The site on this bacterial PadR-family transcription regulator, in its N-terminal domain, poses a problem of mixed chemistry. Tyrosines and a tryptophan lie among arginines and glutamates, spread over helices, strands and a connecting loop. A partner has to cover the aromatic rings without stranding the charges beside them.

The target sequence is: MTQSQLDKIRLELRRGVLVLAVLASLKEAHYGYSLRKQLNDNGIEIDEGTLYPLIRRLAEQGLLDSEWQQGEGRERRYYQLSASGHSLLGQLTDEWQQLNGALSNLLGVKPEETA

The starting design, a helical minibinder of 68 residues, is: SPALEELMRRMREDGEEELLRRFRRALELKRRTGGRFSEREEKNFYDALYNAMDRYPEFPPAVLRLVQ

All structures and outcomes described here are computational predictions, untested by experiment. The binder presents mainly its third and fourth helices to the site. Each variant is built on the best design so far, the incumbent, and is compared with it.

The first substitution is Y46I, in the third helix, where the binder's Tyr46 rests against the target's Tyr33 and Glu48. At first pass, the change seems to help predicted binding greatly, and the variant becomes the incumbent. Ile46 touches the same residues, so the contacts alone do not explain the gain. A compact, branched side chain may fit this space more easily than a phenol ring.

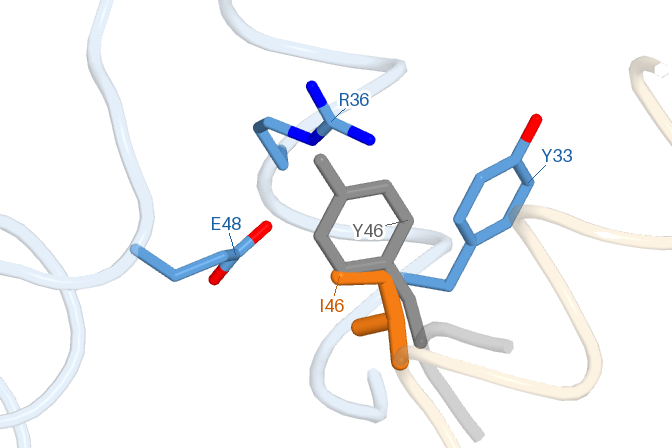
Y46I beside the target's Tyr33, Arg36 and Glu48, with the old side chain gray, the new one orange and target residues blue. Only one of the repeated predictions is pictured each time, with dashes for its possible hydrogen bonds; the description keeps to bonds found in a majority of the models.

E39F, E42P and M53F come together in the same helix. Glu39 grazes the target's Tyr33, Glu42 lies on that ring and pairs with Arg36, and Met53 meets the target's Tyr52 through packing and a backbone hydrogen bond. One would expect this variant to bind far more weakly than the incumbent, which stays. No reliable pose emerges. Proline removes a charge partner and may distort the helix, while phenylalanine may crowd Tyr52, but their effects cannot be separated.

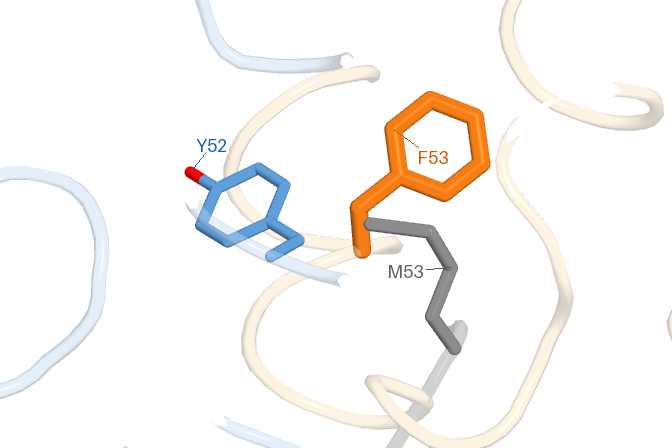
M53F beside the target's Tyr52.

The next variant combines N51Q, M53N and L64D. Asn51 touches the target's Trp68 and hydrogen-bonds to the backbone of Glu75; Met53 sits on Tyr52; and Leu64, in the fourth helix, covers the target's Glu48, Gly49, Tyr52 and Pro53. The computed verdict is that this is probably a much worse binder, and it is set aside. Again the binder finds no dependable placement. Polar groups replace nonpolar ones around Tyr52, and a carboxylate near Glu48 could add repulsion.

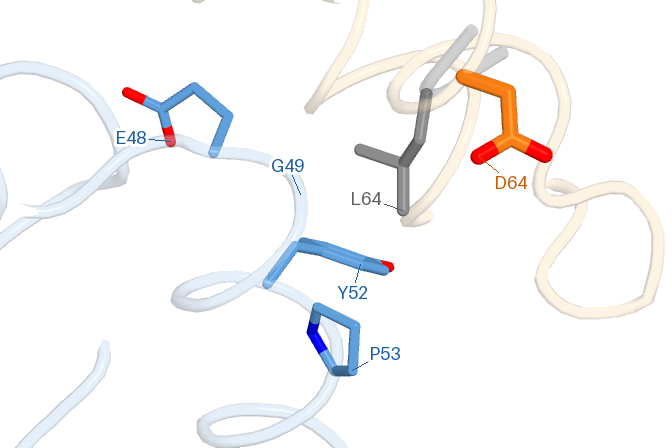
L64D, laid onto the earlier design's pose, with the target's Glu48, Gly49, Tyr52 and Pro53.

K43R, N51D and R55K each preserve charge or shape. Lys43 lies on the target's Tyr33 and pairs with Glu72, close to the like-charged Arg76. Asn51 and Arg55 both touch the target's Trp68 and engage Glu75, by a backbone hydrogen bond and a salt bridge respectively. The set leaves a weaker predicted binder and is dropped. The new side chains retain the aromatic contacts, but the links to Glu72 and Glu75 vanish, and the binder's Asp54 leaves Trp68. Those polar losses plausibly account for the decline; aspartate, for instance, lacks the amide with which asparagine donates a hydrogen bond.

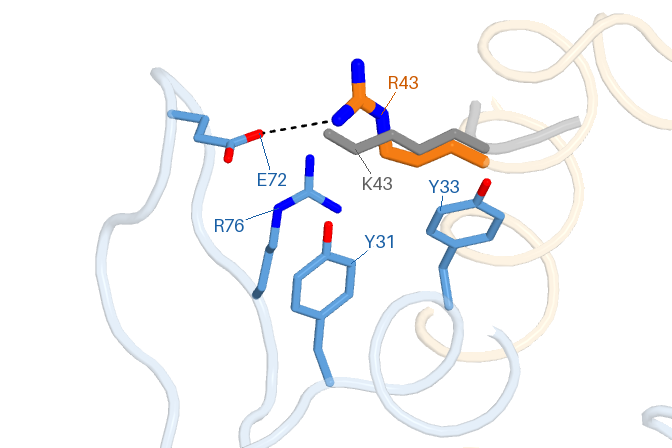
K43R among the target's Tyr31, Tyr33, Glu72 and Arg76.

Y50W, D54Y and P60A alter the middle of the interface. Tyr50 touches the target's Gly32, Glu48 and Tyr52, hydrogen-bonding to Glu48. Asp54 hydrogen-bonds to the target's Tyr52 and Tyr79 and lies against Trp68 and Arg77, while Pro60 rests on Tyr52. Carrying these substitutions, the binder is improved in predicted binding and becomes the incumbent.

Trp50 keeps its predecessor's neighbors and reaches further, to the target's Leu51, Ile55 and Tyr79. Tyr54 gives up the aspartate's hydrogen bonds but forms one to Arg77, still lying against it and Trp68. Ala60 stays on Tyr52. Elsewhere, the binder's Arg22 bonds to the backbone of the target's Gly73, and its Pro57 settles against Arg56. Broader burial by the larger rings is a likely reason for the gain, though no substitution is tested alone.

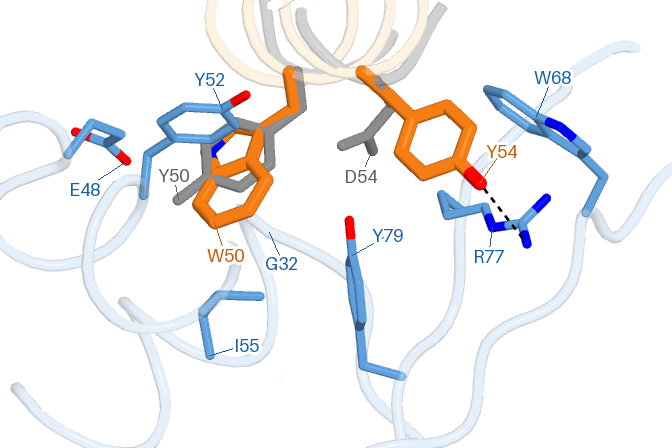
Y50W and D54Y with the target's Gly32, Glu48, Tyr52, Ile55, Trp68, Arg77 and Tyr79.

E42D, D47E and V67A adjust side-chain length. Glu42 contacts the target's Tyr33 and Arg36, Asp47 forms salt bridges with Arg74 and Arg76, and Val67 touches Glu48. The net prediction is poorer binding, so the incumbent stands. All those contacts survive, Glu47 also reaches the target's Tyr31, and the binder's Trp50 gains a hydrogen bond to Glu48. However, the recently acquired contacts of Arg22 and Pro57 disappear. Changing the reach of the acids may shift the binder on the surface.

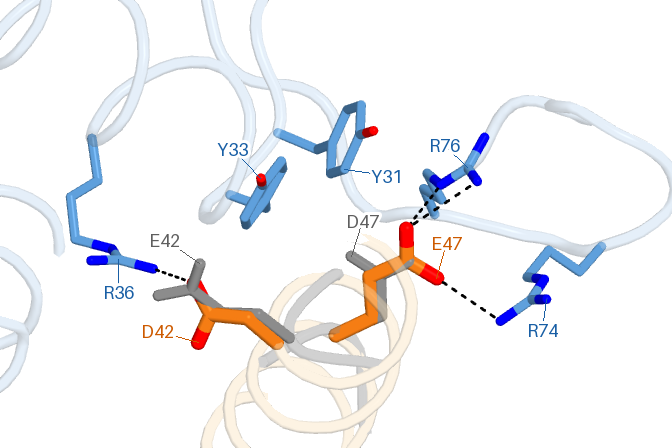
D47E and E42D with the target's Tyr31, Tyr33, Arg36, Arg74 and Arg76.

D47E returns with Y54M and V67H. In the incumbent, Asp47 bridges the target's Arg74 and Arg76, Tyr54 lies on Trp68 and bonds to Arg77, and Val67 meets Glu48. On first reading, the combination seems to hurt predicted binding severely, and it is not kept. Glu47 retains the salt bridges, His67 stays on Glu48, and the binder's Ile46 now touches Arg36. Met54 contacts the target's Tyr52, Trp68 and Arg77 but loses the hydrogen bond. The missing phenol is a reasonable suspect, as is the longer acid.

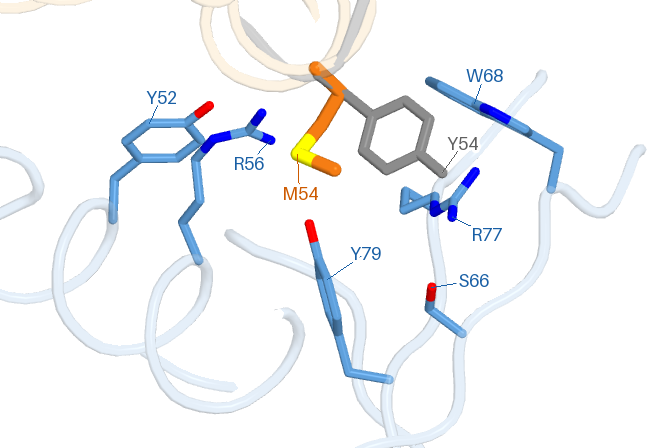
Y54M among the target's Tyr52, Arg56, Ser66, Trp68, Arg77 and Tyr79.

Another variant brings together P2A, R55K and V67S. Pro2, in the first helix, has no lasting contact with the target; Arg55 at this stage touches only the target's Trp68; and Val67 lies against Glu48. One would expect tighter binding from this variant, which takes over as incumbent. Ala2 remains out of contact and Ser67 stays on Glu48, while Lys55 adds a salt bridge to Glu75. That ion pair may explain the gain. It did not form when R55K accompanied K43R and N51D, so the lysine's value seems to depend on its surroundings.

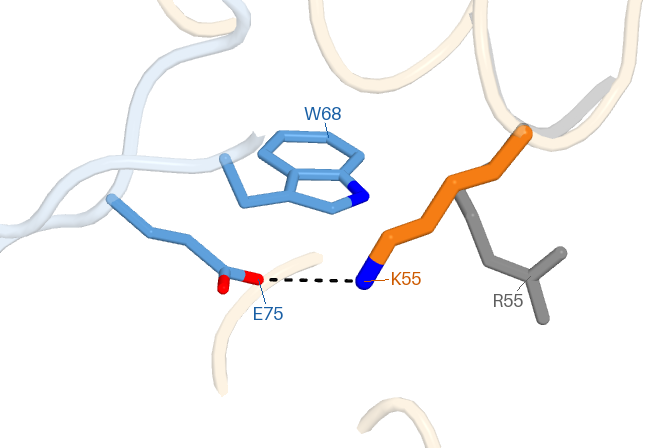
R55K beside the target's Trp68 and Glu75.

R40E reverses a charge in the third helix, where Arg40 makes no steady contact with the target. The change is computed to be probably neutral and is not adopted. Glu40 only brushes the target's Arg74, presumably too loosely for the opposite charges to matter.

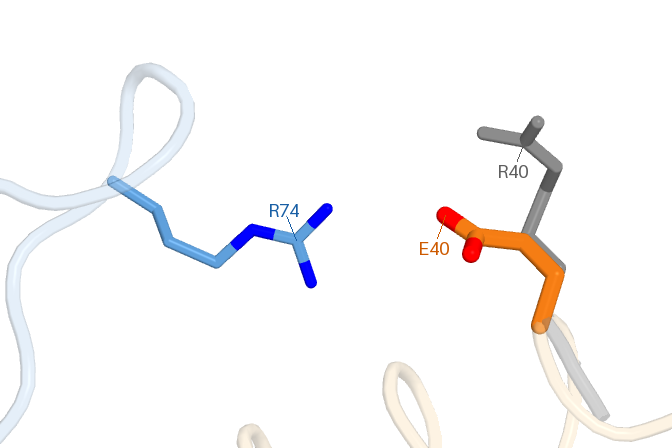
R40E near the target's Arg74.

R22E makes the same reversal in the second helix, where Arg22 lies against the target's Arg74 despite their like charges. It leaves an about equally good predicted binder, and the incumbent remains. Glu22 scarcely reaches Arg74, while the binder's Glu39 picks up a salt bridge with Lys37. Relief of repulsion may be offset by lost packing, or this edge may simply contribute little.

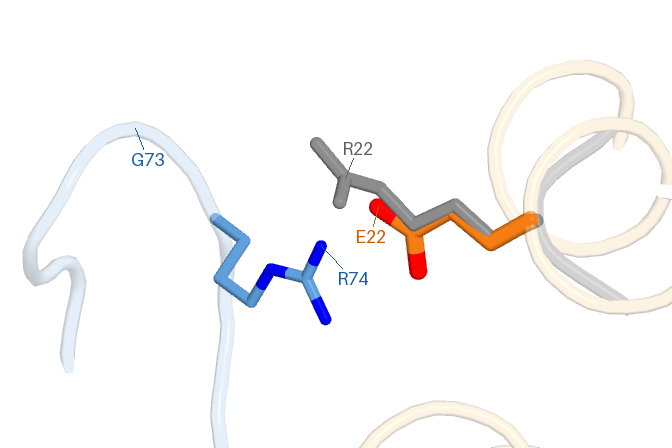
R22E near the target's Gly73 and Arg74.

R25A shortens another arginine of the second helix, one with no persistent target contact. Carrying it, the binder is essentially unchanged in predicted binding, so Arg25 stays. The alanine is also out of contact, consistent with a position outside the interface.

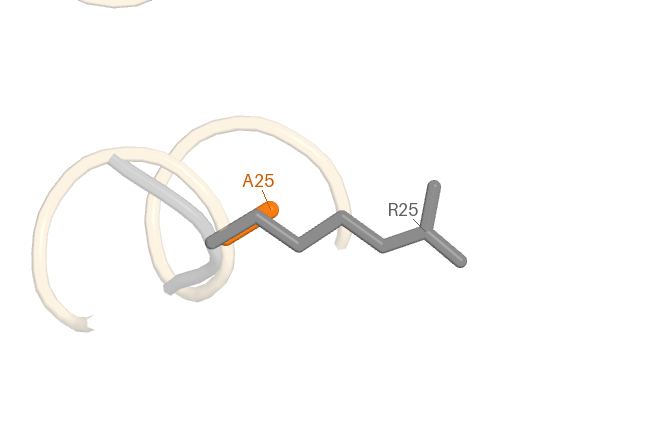
R25A, with no target residue near enough to be drawn.

E39D, A60D and S67A follow. Glu39 skims the target's Tyr33 and Lys37, Ala60 rests on Tyr52, and Ser67 touches Glu48. On balance the prediction is poorer binding, and the variant is discarded. Asp39 still grazes Tyr33 and Ala67 keeps Glu48, but Asp60 trades Tyr52 for a salt bridge with the target's Arg56. The binder's Leu64 also loses Tyr52, although its Tyr54 gains a backbone hydrogen bond there and its Ile46 reaches Arg36. An exposed ion pair may be poor compensation for uncovering an aromatic ring.

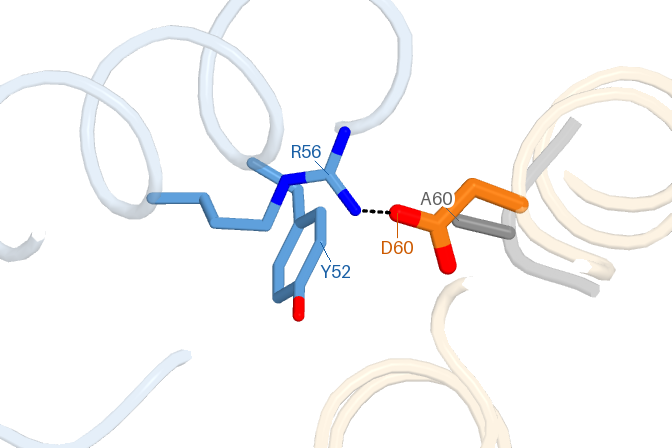
A60D beside the target's Tyr52 and Arg56.

R22Y, Y54F and A60F each install a ring. Arg22 lies on the target's Arg74, Tyr54 contacts Trp68 and bonds to Arg77, and Ala60 sits on Tyr52. At first pass, these seem to hurt predicted binding badly, and none is retained. Tyr22 stays on Arg74 and bonds to the backbone of Gly73, and the binder's Asn44 gains packing against Arg74. Phe54 keeps its neighbors but has no hydroxyl for Arg77. Phe60 covers the target's Tyr52 and Pro53, both of which Leu64 loses. The missing hydrogen bond and the apparent displacement of the leucine could each contribute.

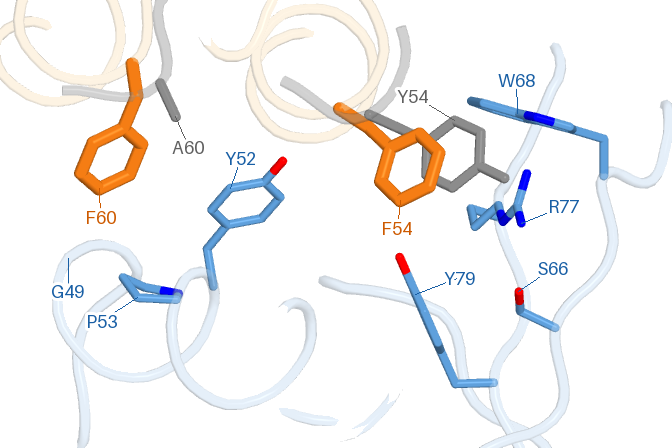
Y54F and A60F with the target's Gly49, Tyr52, Pro53, Ser66, Trp68, Arg77 and Tyr79.

K55W stands alone, replacing the lysine that lies along the target's Trp68 and pairs with Glu75. One would expect far weaker binding than from the incumbent, which holds its place. The model yields no trustworthy pose. Since arginine and lysine are both accommodated here, the position appears to suit a flexible cation; an indole is uncharged and may be too bulky beside Trp68.

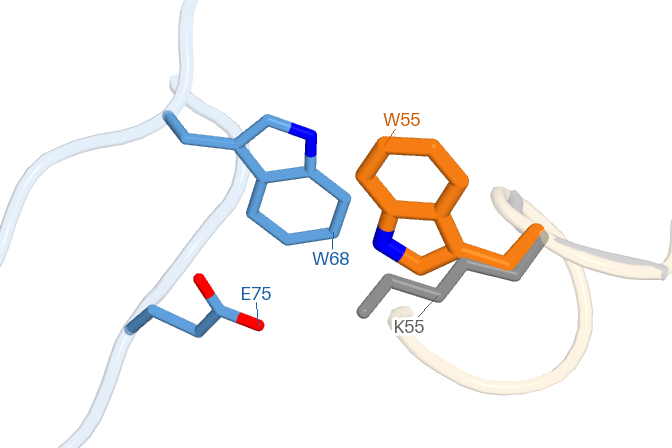
K55W, laid onto the earlier design's pose, with the target's Trp68 and Glu75.

D47Q, M53Y and K55Y span the third helix. Asp47 pairs with the target's Arg74 and Arg76, Met53 meets Tyr52, and Lys55 engages Trp68 and Glu75. By prediction this is probably a much worse binder, and it is rejected. Its placement on the target is unresolved. Removing the charges at 47 and 55 while adding bulky rings offers several possible causes.

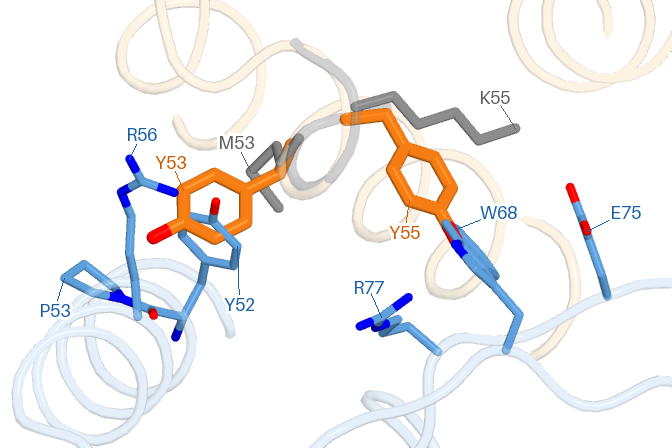
K55Y and M53Y, laid onto the earlier design's pose, with the target's Tyr52, Pro53, Arg56, Trp68, Glu75 and Arg77.

N44T, D47E and M53L are chemically milder. Asn44 hydrogen-bonds to the target's Arg74, Asp47 bridges Arg74 and Arg76, and Met53 lies on Tyr52. They leave a far weaker predicted binder, and the incumbent is kept. Thr44 hardly reaches Arg74, Glu47 keeps the bridges and adds Tyr31, and Leu53 preserves the methionine's contacts. The binder's Ala60 slips off Tyr52, and its Arg25 approaches the like-charged Arg74. The lost hydrogen bond and a shifted fit may share the blame.

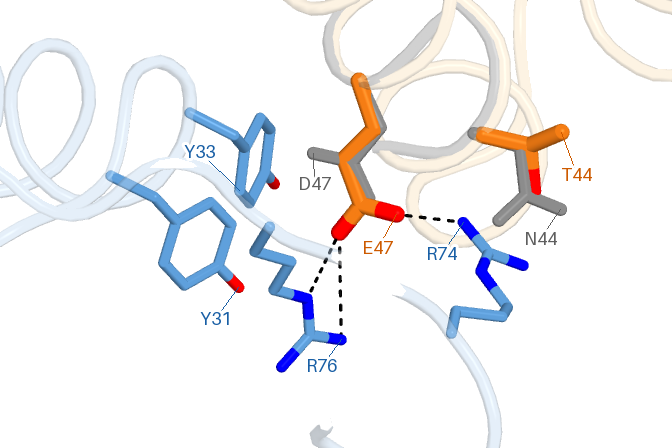
D47E and N44T with the target's Tyr31, Tyr33, Arg74 and Arg76.

R24Q removes a charge from the second helix, where Arg24 has no stable contact with the target. With it, the binder is about unchanged in predicted binding, and the substitution is not taken up. Gln24 likewise stays clear of the target, which probably explains the indifference.

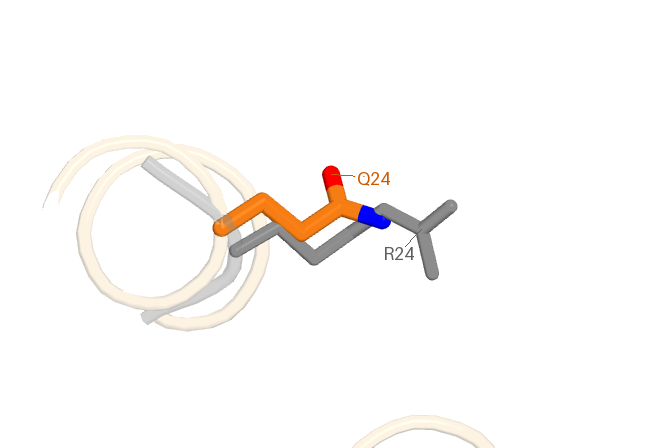
R24Q, with no target residue near enough to be drawn.

The best design overall is therefore the incumbent established by P2A, R55K and V67S, which also carries Y46I, Y50W, D54Y and P60A. It is predicted to bind far better than the starting design, with a confidently modelled interface.

Its sequence is: SAALEELMRRMREDGEEELLRRFRRALELKRRTGGRFSEREEKNFIDALWNAMYKYPEFAPAVLRLSQ

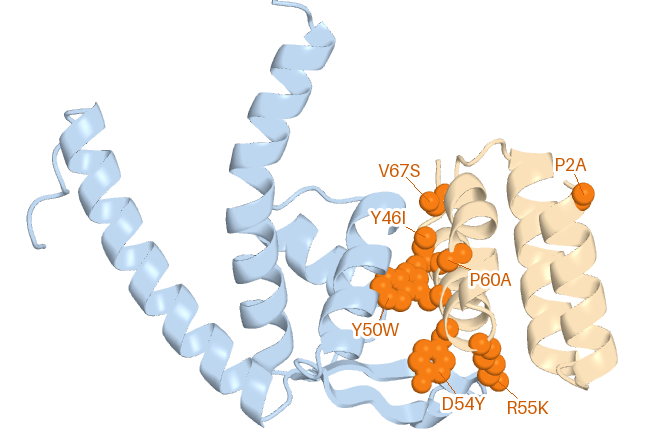
The final complex, with the target pale blue, the binder pale orange and side chains that differ from the start as orange spheres.

The predictions favor a nonpolar and aromatic center on the binder's third helix. Isoleucine at 46, against the target's Tyr33 and Glu48, is the one gain traced to a single substitution. Tryptophan at 50, reaching the target's Leu51, Ile55 and Tyr79, and tyrosine at 54, lying on Trp68 and bonding to Arg77, are supported as part of a group. Around the target's Tyr52, the favored arrangement is methionine at 53, a small residue at 60 and leucine at 64.

At the rim, the predictions favor matched polar groups of suitable reach: the binder's Glu42 for the target's Arg36, Lys43 for Glu72, Asn44 for Arg74, Asp47 for Arg74 and Arg76, and Asn51 and Lys55 for Glu75. They disfavor a bulky ring at 55, most clearly tryptophan. They also count against replacing Met53, lengthening Asp47, removing the hydroxyl of Tyr54, or placing an acid at 60 or 64 or a large ring at 60, though these changes appear only in combinations. The single substitutions at 22, 24, 25 and 40 make little difference to predicted binding, which suggests that charge matters mainly where a side chain is held against its partner.